# Changing a nanobody against a pyrophosphohydrolase

A target tyrosine sits in a loop where the starting nanobody's CDR1 and CDR3 converge, offering both an aromatic surface and a hydrogen-bond partner. It belongs to a (deoxy)nucleoside triphosphate pyrophosphohydrolase from Ignatzschineria. No experiment stands behind the structures or outcomes here; all are predictions.

Target sequence: MTKKTINVVAAAIFDQNNHLFCALRSDKMSLPGYWELPGGKIEPNESPVQALIREIKEELSCSITVGNHIHTHLHEYKAINVNLMVYSASINEGEIILKEHESGVWLPTSKIEELNWAPADIPAIKKITSLYK

Starting nanobody: QVQLVESGGGLVQAGGSLRLSCTASGYTLSEYVLAWYRQAPGKERELVAAIYPDGRTRYADSVKGRFTISRDNTKNTVSLQMDSLKPEDTAVYYCNAALPLASGTDVFAFWGQGTQVTVSS

Computed backbone of the complex, before any changes:
């Protein structure tokens, strides 16, 4: 049997200063203490862009405009694969209100590699650092 | 399927020590974030300690300096050394293993059945 692959979208949300929004998982969530780009699984009948808009509304209580595709990375664990698709985004309407995350911070891309990212996010973070200043 | 088996719980006097152990079958734990959670009657489950694949640790404020989490990937085991135990540490302790997936995805996590720790005054 082939390993299961989970398709996941995440948003690289930038503000007007080109700072990236970074979210910290809380002690109430599994995997506490990892940083992540907000997002989630793509559901049946959704495009990646549709899934991203839905996930950001659910998690951060705001509307986004989705921009360019930044990176797709297949991350292989022994038990499963994660196919992570990352898009740039900006807030269209509303303010970020965290639903479950412990905190969120806006960082210049020069500082984002200092955070303890979930392993599957690391290739995207490196790509963002190389593309953005 | 991963099965997590806890051991080491029991009754202990305040100020005493216990060591909890959790052993996995099915998958090797080297890629997992391993953690201990606890739940006292009538309370929500709370994080006690976590240990990451790279060896970093995270502790609840209430246990810092008294509890130590460790992992042994060759024995597929995570342990919690509990010193200077207090009556408020009384709870069911659960072992947890989760793959560090991306972006709000936590579909590959496993829990043990729990082991009772009771600290008498």
């Amino acid at each position: 049997m082939t390993k299961k692959t989970i398709n996941v979208v995440a948003a690289a949300i930038f503000d007007q200063n080109n700072h990236l929004f970074c979210a910290l998982r809380s002690d109430k969530m599994s995997l506490p203490g990892y940083w992540e780009l907000p997002g989630g699984k793509i559901e049946p009948n959704e495009s990646p862009v549709q899934a991203l808009i839905r996930e950001i509304k659910e998690e951060l209580s705001c509307s986004i405009t989705v921009g360019n595709h930044i990176h797709t990375h297949l991350h292989e664990y022994k038990a499963i694969n994660v196919n992570l698709m990352v898009y740039s985004a900006s807030i269209n309407e509303g303010e970020i209100i965290l639903k479950e995350h412990e905190s969120g911070v806006w960082l210049p891309t020069s500082k984002i590699e200092e955070l303890n990212w979930a392993p599957a996010d690391i290739p995207a973070i490196k790509k963002i650092t190389s593309l953005y200043k | 399927q991963v099965q997590l088996v806890e051991s080491g719980g029991g009754l202990v006097q305040a100020g005493g020590s216990l060591r909890l152990s959790c052993t996995a079958s099915g998958y090797t734990l080297s890629e997992y974030v391993l953690a201990w959670y606890r739940q006292a009657p009538g309370k929500e489950r709370e994080l006690v300690a976590a240990i990451y694949p790279d060896g970093r640790t995270r502790y609840a404020d209430s246990v810092k300096g008294r509890f130590t989490i460790s992992r042994d990937n060759t024995k597929n085991t995570v342990s919690l050394q509990m010193d200077s135990l207090k009556p408020e540490d009384t709870a069911v302790y659960y072992c947890n293993a989760a793959l560090p997936l991306a972006s709000g995805t936590d579909v590959f996590a496993f829990w043990g059945q729990g082991t009772q720790v009771t600290v008498s005054s």

Numbering is sequential along each chain and follows no antibody scheme. Each mutant is built from and compared with the reference, the best design so far.

## 1. P100L

Is binding better after P100L, or not?

Result: Not; it is predicted to be worse. In CDR3, Pro100 rests against target Tyr34, Tyr77 and Pro119, and its backbone hydrogen-bonds to Tyr77. The mutant cannot be placed reliably, so its contacts are unknown. Proline's compact ring may shape the loop to fit this surface.

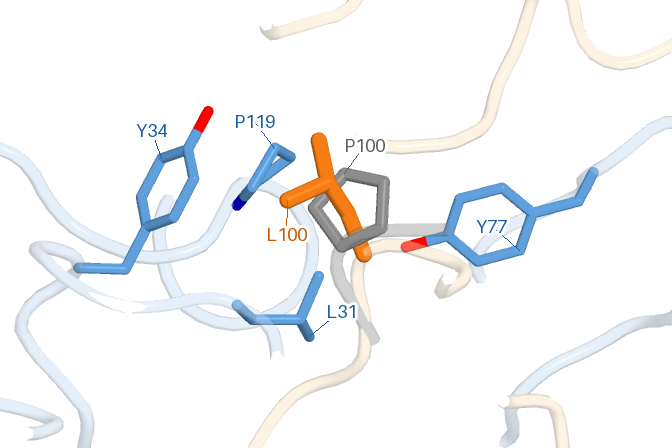
P100L beside target Leu31, Tyr34, Tyr77 and Pro119, with the old side chain gray, the new one orange and target residues blue. Dashes in these pictures mark polar contacts in a single prediction; some don't hold up in repeat predictions, and the text doesn't count them.

## 2. Y52Q+V107A+F108Y

How would binding shift if the binder took on Y52Q+V107A+F108Y?

Result: It is predicted to stay about level. In CDR2, Gln52 trades tyrosine's hydrogen bond to the target Pro32 backbone for one to Tyr34. In CDR3, Ala107 largely gives up valine's contact with target Ile6 and Lys41, while Tyr108 keeps phenylalanine's place against target Ala79 and Ile80. A tie can conceal opposing effects, and none of these changes is kept.

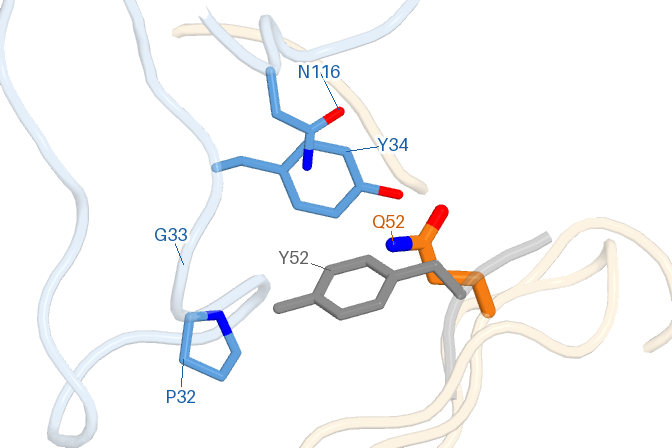
Y52Q beside target Pro32, Gly33, Tyr34 and Asn116.

## 3. D106Q

Is D106Q a help, a hindrance, or neither?

Result: Neither, really, by prediction. CDR3's Asp106 forms a salt bridge with target Arg25 and a hydrogen bond with target Ser30, whereas glutamine only grazes them. Perhaps those bonds just repay the cost of stripping water from a charged group. Aspartate stays.

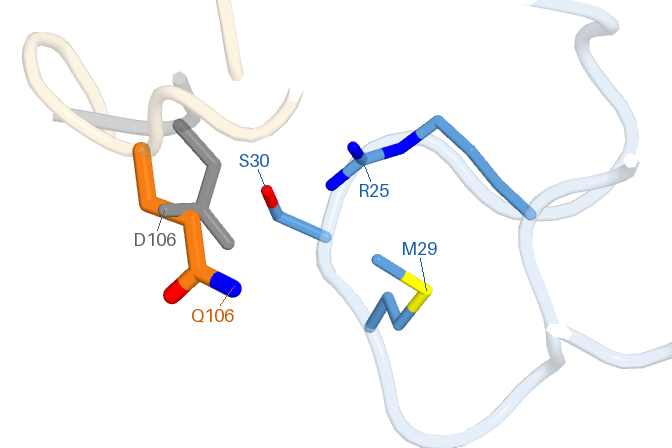
D106Q beside target Arg25, Met29 and Ser30.

## 4. E31F

Is E31F an improvement over the reference?

Result: No, it is a predicted step backward. Glu31 in CDR1 lies along target Tyr77 and Lys78 and hydrogen-bonds to the Lys78 backbone. Phenylalanine's side chain cannot make that bond, a plausible cause, although the mutant yields no trustworthy structure to check.

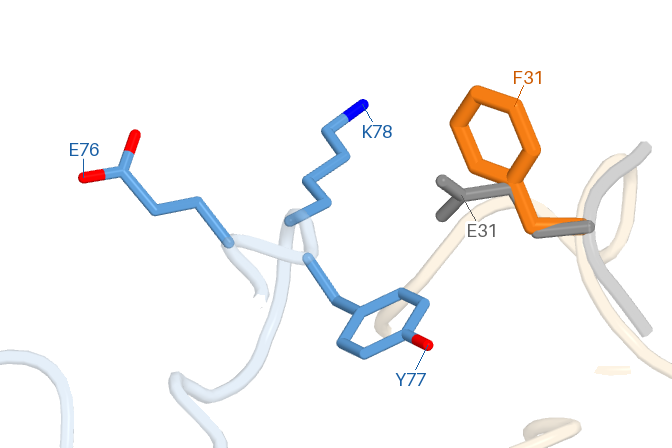
E31F beside target Glu76, Tyr77 and Lys78.

## 5. Y52Q+S103G

Which binds more strongly, Y52Q+S103G or the reference?

Result: The reference is predicted to. Its Tyr52 engages target Pro32 and Tyr34, while Ser103 in CDR3 hydrogen-bonds to target Glu36, Leu37 and Gly40. Glycine removes the hydroxyl that reaches Leu37 and may loosen the loop. The mutant's placement is uncertain, and neither change can be blamed alone.

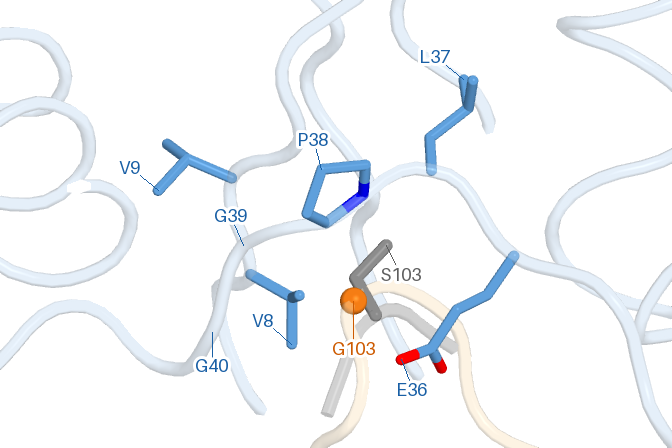
S103G beside target Val8, Val9 and the stretch from Glu36 to Gly40.

## 6. P53G+L101N+T105S

Is binding better after P53G+L101N+T105S, or not?

Result: Better, yes, as computed. CDR2's Pro53 only brushes target Tyr34, and glycine makes no lasting contact. In CDR3, Leu101 lies against target Tyr77, Ile80 and Val82, whereas asparagine meets target Ala120. Ser105 replaces threonine's glancing contacts with a hydrogen bond to target Arg25 and packing against Leu31. That bond may help, but the credit belongs to the group. This mutant becomes the reference.

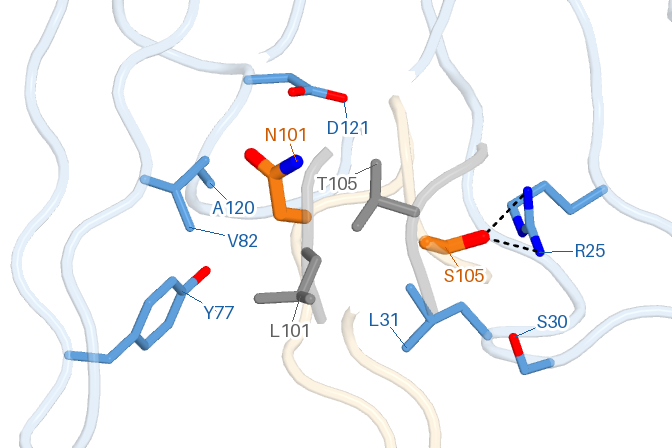
L101N+T105S among target Arg25, Leu31, Tyr77, Val82 and Ala120.

## 7. P100N+G104Y+V107Q

How would binding shift with P100N+G104Y+V107Q?

Result: It would be expected to weaken greatly. All three changes lie in CDR3. Asn100 keeps proline's backbone hydrogen bonds but loses its packing against target Tyr77. Tyr104 adds bulk to a glycine position yet only skims target Val8, and Gln107 loosens valine's contact with target Lys41. Replacing both a proline and a glycine may disfavor the loop's bound shape.

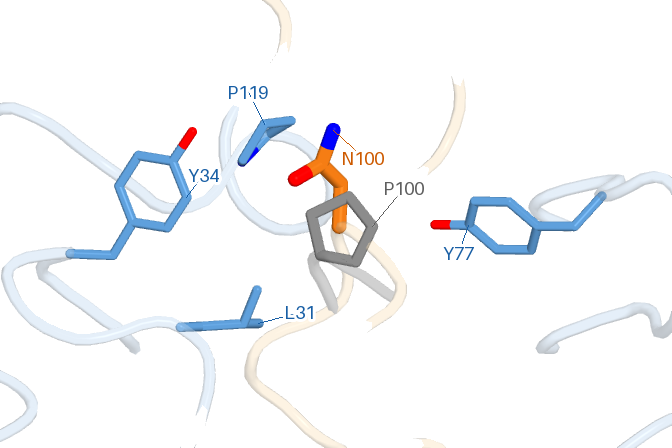
P100N beside target Leu31, Tyr34, Tyr77 and Pro119.

## 8. V107A

What is the verdict on V107A: help, hindrance, or neither?

Result: A predicted help. Valine presses against target Lys41, while alanine has only faint contact there and with Ile6. The gains appear elsewhere in CDR3, where Asn101 now hydrogen-bonds to target Tyr77 and nestles against Tyr77 and Val82. A smaller side chain seems to let the loop settle better. Ala107 joins the reference.

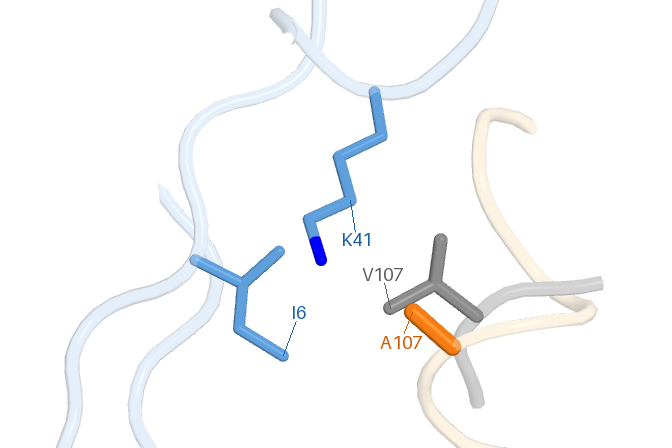
V107A beside target Ile6 and Lys41.

## 9. S30I+P100N+A102T

Does S30I+P100N+A102T improve on the reference?

Result: No, it is a large predicted step backward. In CDR1, Ile30 loses serine's light touch on target Lys78. Asn100 gains a hydrogen bond to target Tyr34 but gives up proline's contacts with Tyr77 and Ala120. Thr102 meets target Leu31, where alanine meets Glu36. Losing Pro100 is a reasonable suspect, given mutants 1 and 7, but it is not isolated here.

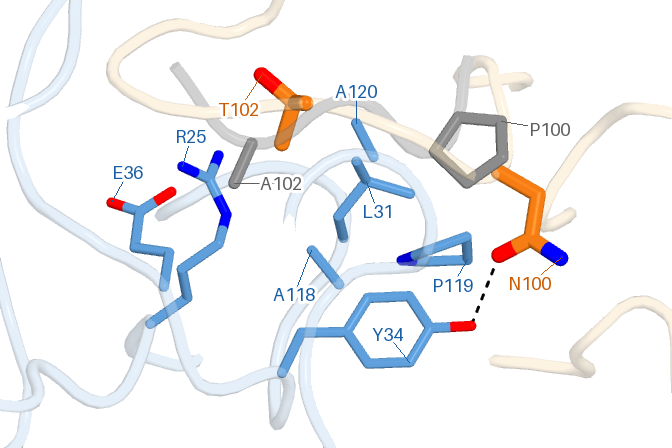
A102T+P100N among target Leu31, Tyr34, Glu36, Pro119 and Ala120.

## 10. Y52Q+S105G

Rank Y52Q+S105G against the reference: which binds more strongly?

Result: The reference does, as modelled. Gln52 stays against target Tyr34 and hydrogen-bonds to it, but tyrosine's bond to the Pro32 backbone is gone. Gly105 gives up serine's hydrogen bonds to target Arg25 and Ser30. This comparison alone cannot tell which loss matters.

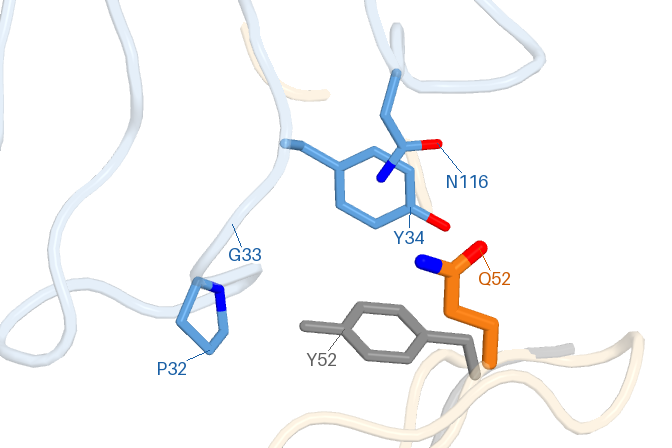
Y52Q with target Pro32, Gly33, Tyr34 and Asn116.

## 11. Y52Q

Is binding better after Y52Q alone, or not?

Result: Not; it is predicted to be far worse. Glutamine again swaps the bond to the target Pro32 backbone for one to Tyr34. Tyrosine's rigid ring probably holds its hydroxyl at that backbone while covering Tyr34, a combination glutamine cannot supply. The milder loss in mutant 10 suggests that S105G cushions this change.

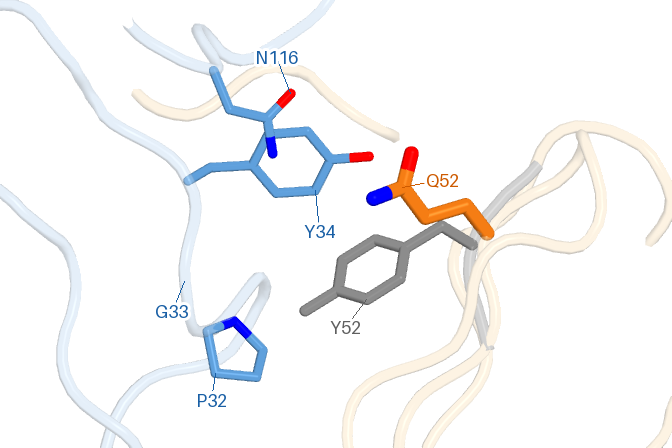
Y52Q near target Pro32, Gly33, Tyr34 and Asn116.

## 12. Y27R+Y52W

How would binding shift if the binder took on Y27R+Y52W?

Result: It is predicted to weaken sharply. Arg27 in CDR1 keeps tyrosine's contact with target Ala79. Trp52 leans on target Tyr34 and hydrogen-bonds to it but misses the Pro32 backbone. An aromatic ring alone may therefore be insufficient, though Arg27 could share the blame.

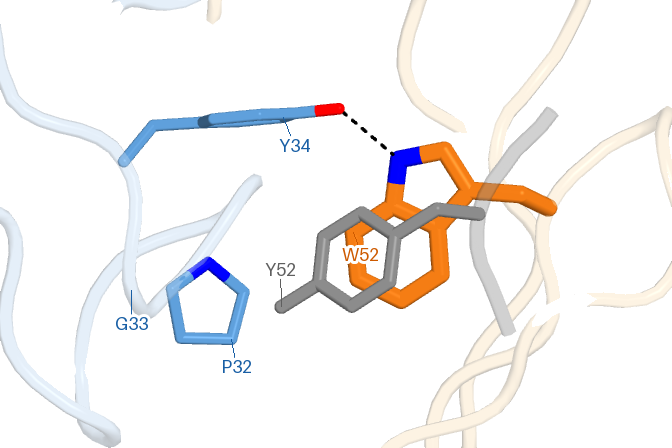
Y52W beside target Pro32, Gly33 and Tyr34.

## 13. R58H

Would R58H be a help, a hindrance, or neither?

Result: A large predicted hindrance. CDR2's Arg58 forms a salt bridge with target Asp27 and lies against Pro32. Histidine, shorter and mostly uncharged, hardly reaches either, which likely explains the loss. Binder Asp106 gains bonds to target Arg25 and Ser30, but they do not make up for it.

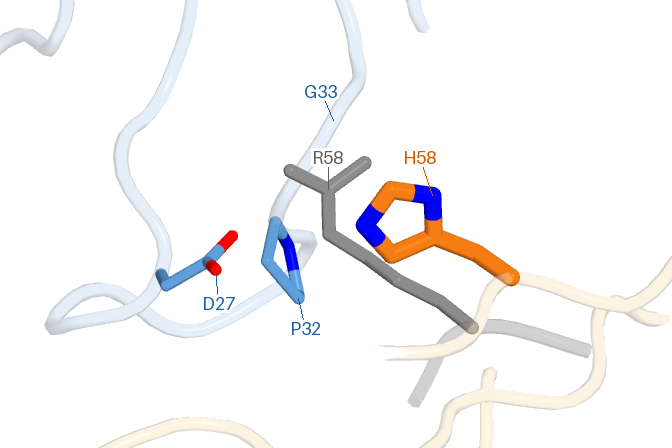
R58H beside target Asp27, Pro32 and Gly33.

## 14. S30D+S105G

Is S30D+S105G an improvement over the reference?

Result: Yes, a predicted improvement. Binder Asp30 turns serine's marginal contact with target Lys78 into a salt bridge. Gly105 loses serine's hydrogen bonds to target Arg25 and Ser30, but binder Ser103 gains contact with target Leu37 and hydrogen bonds to Asp121. Charge pairing and a more pliable CDR3 may both contribute. Both changes enter the reference.

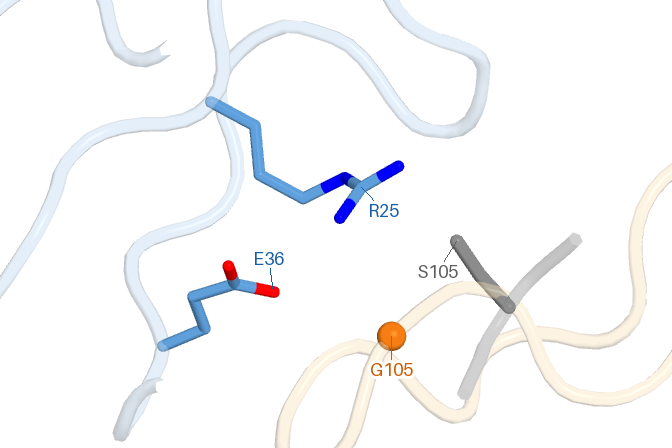
S105G beside target Arg25 and Glu36, with the unchanged binder overlaid on the mutant's pose.

## 15. T28R+N101Y

Which binds more strongly, T28R+N101Y or the reference?

Result: The reference, by a wide predicted margin. In CDR1, Thr28 brushes target Lys78, whereas arginine finds no stable partner, and binder Asp30 loses its salt bridge. Tyr101 touches target Val8 and Val82 but forfeits asparagine's contacts with Tyr77 and Ala120, including the Tyr77 hydrogen bond. Positive charge near the lysine, extra bulk in CDR3, or both could be responsible.

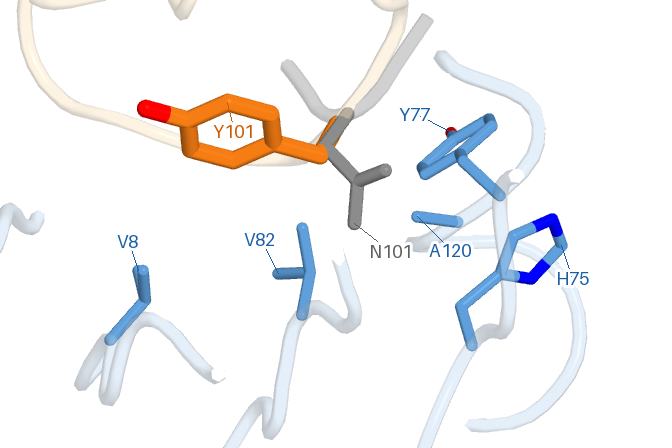
N101Y among target Val8, His75, Tyr77, Val82 and Ala120.

## 16. Y52R

Is binding better after Y52R, or not?

Result: Not; the prediction is worse. Arginine retains contact with target Tyr34 and adds a hydrogen bond to Asn116. Like glutamine and tryptophan, however, it lacks tyrosine's bond to the target Pro32 backbone, supporting the inference that this particular bond matters.

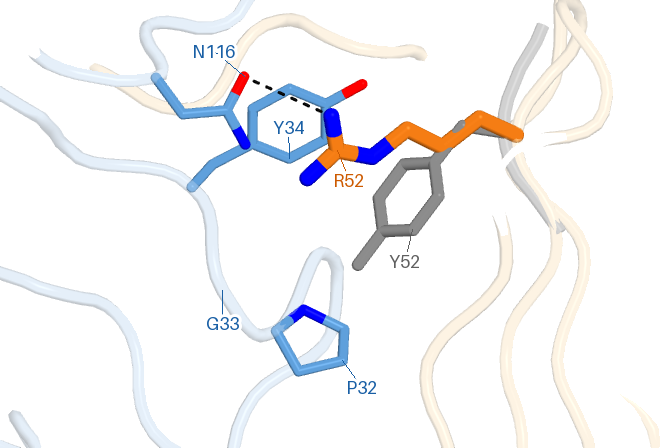
Y52R beside target Pro32, Gly33, Tyr34 and Asn116.

## What the predictions favor

The best design is mutant 14, predicted to bind far better than the start. It carries S30D+P53G+L101N+T105G+V107A.

Final sequence: QVQLVESGGGLVQAGGSLRLSCTASGYTLDEYVLAWYRQAPGKERELVAAIYGDGRTRYADSVKGRFTISRDNTKNTVSLQMDSLKPEDTAVYYCNAALPNASGGDAFAFWGQGTQVTVSS

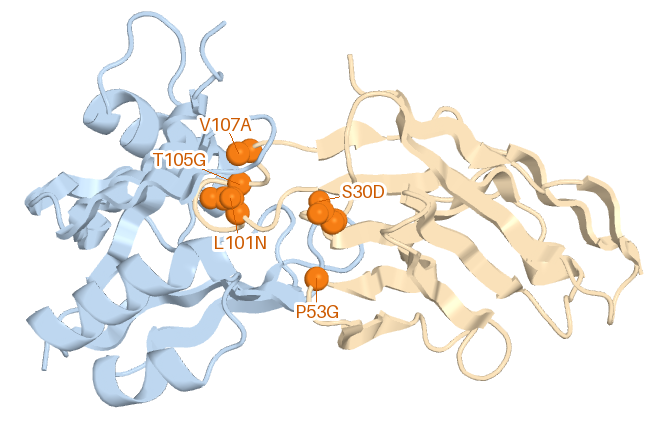
The final complex, with the target pale blue, the binder pale orange and side chains that differ from the start as orange spheres.

In CDR2, the predictions favor Tyr52, whose ring meets target Tyr34 while its hydroxyl reaches the Pro32 backbone, and the long, positive Arg58 opposite target Asp27. Around target Tyr77 and Lys78, they favor a rigid Pro100 and a hydrogen-bonding Glu31 in the binder. Single changes support each of these choices. The binder's acidic Asp30 and compact, polar Asn101 also suit that region, though their support comes from combined changes.

Further along CDR3, small residues fare best: Ser103 and Gly104 approach the backbone of target Leu37, while Gly105 and Ala107 may give the loop room to settle. Binder position 106 tolerates glutamine, at least in the starting design.

The predictions argue against replacing binder Tyr52 or Pro100, shortening Arg58 to histidine, or putting phenylalanine at position 31. Less directly, they also disfavor bulky rings at binder positions 101 and 104.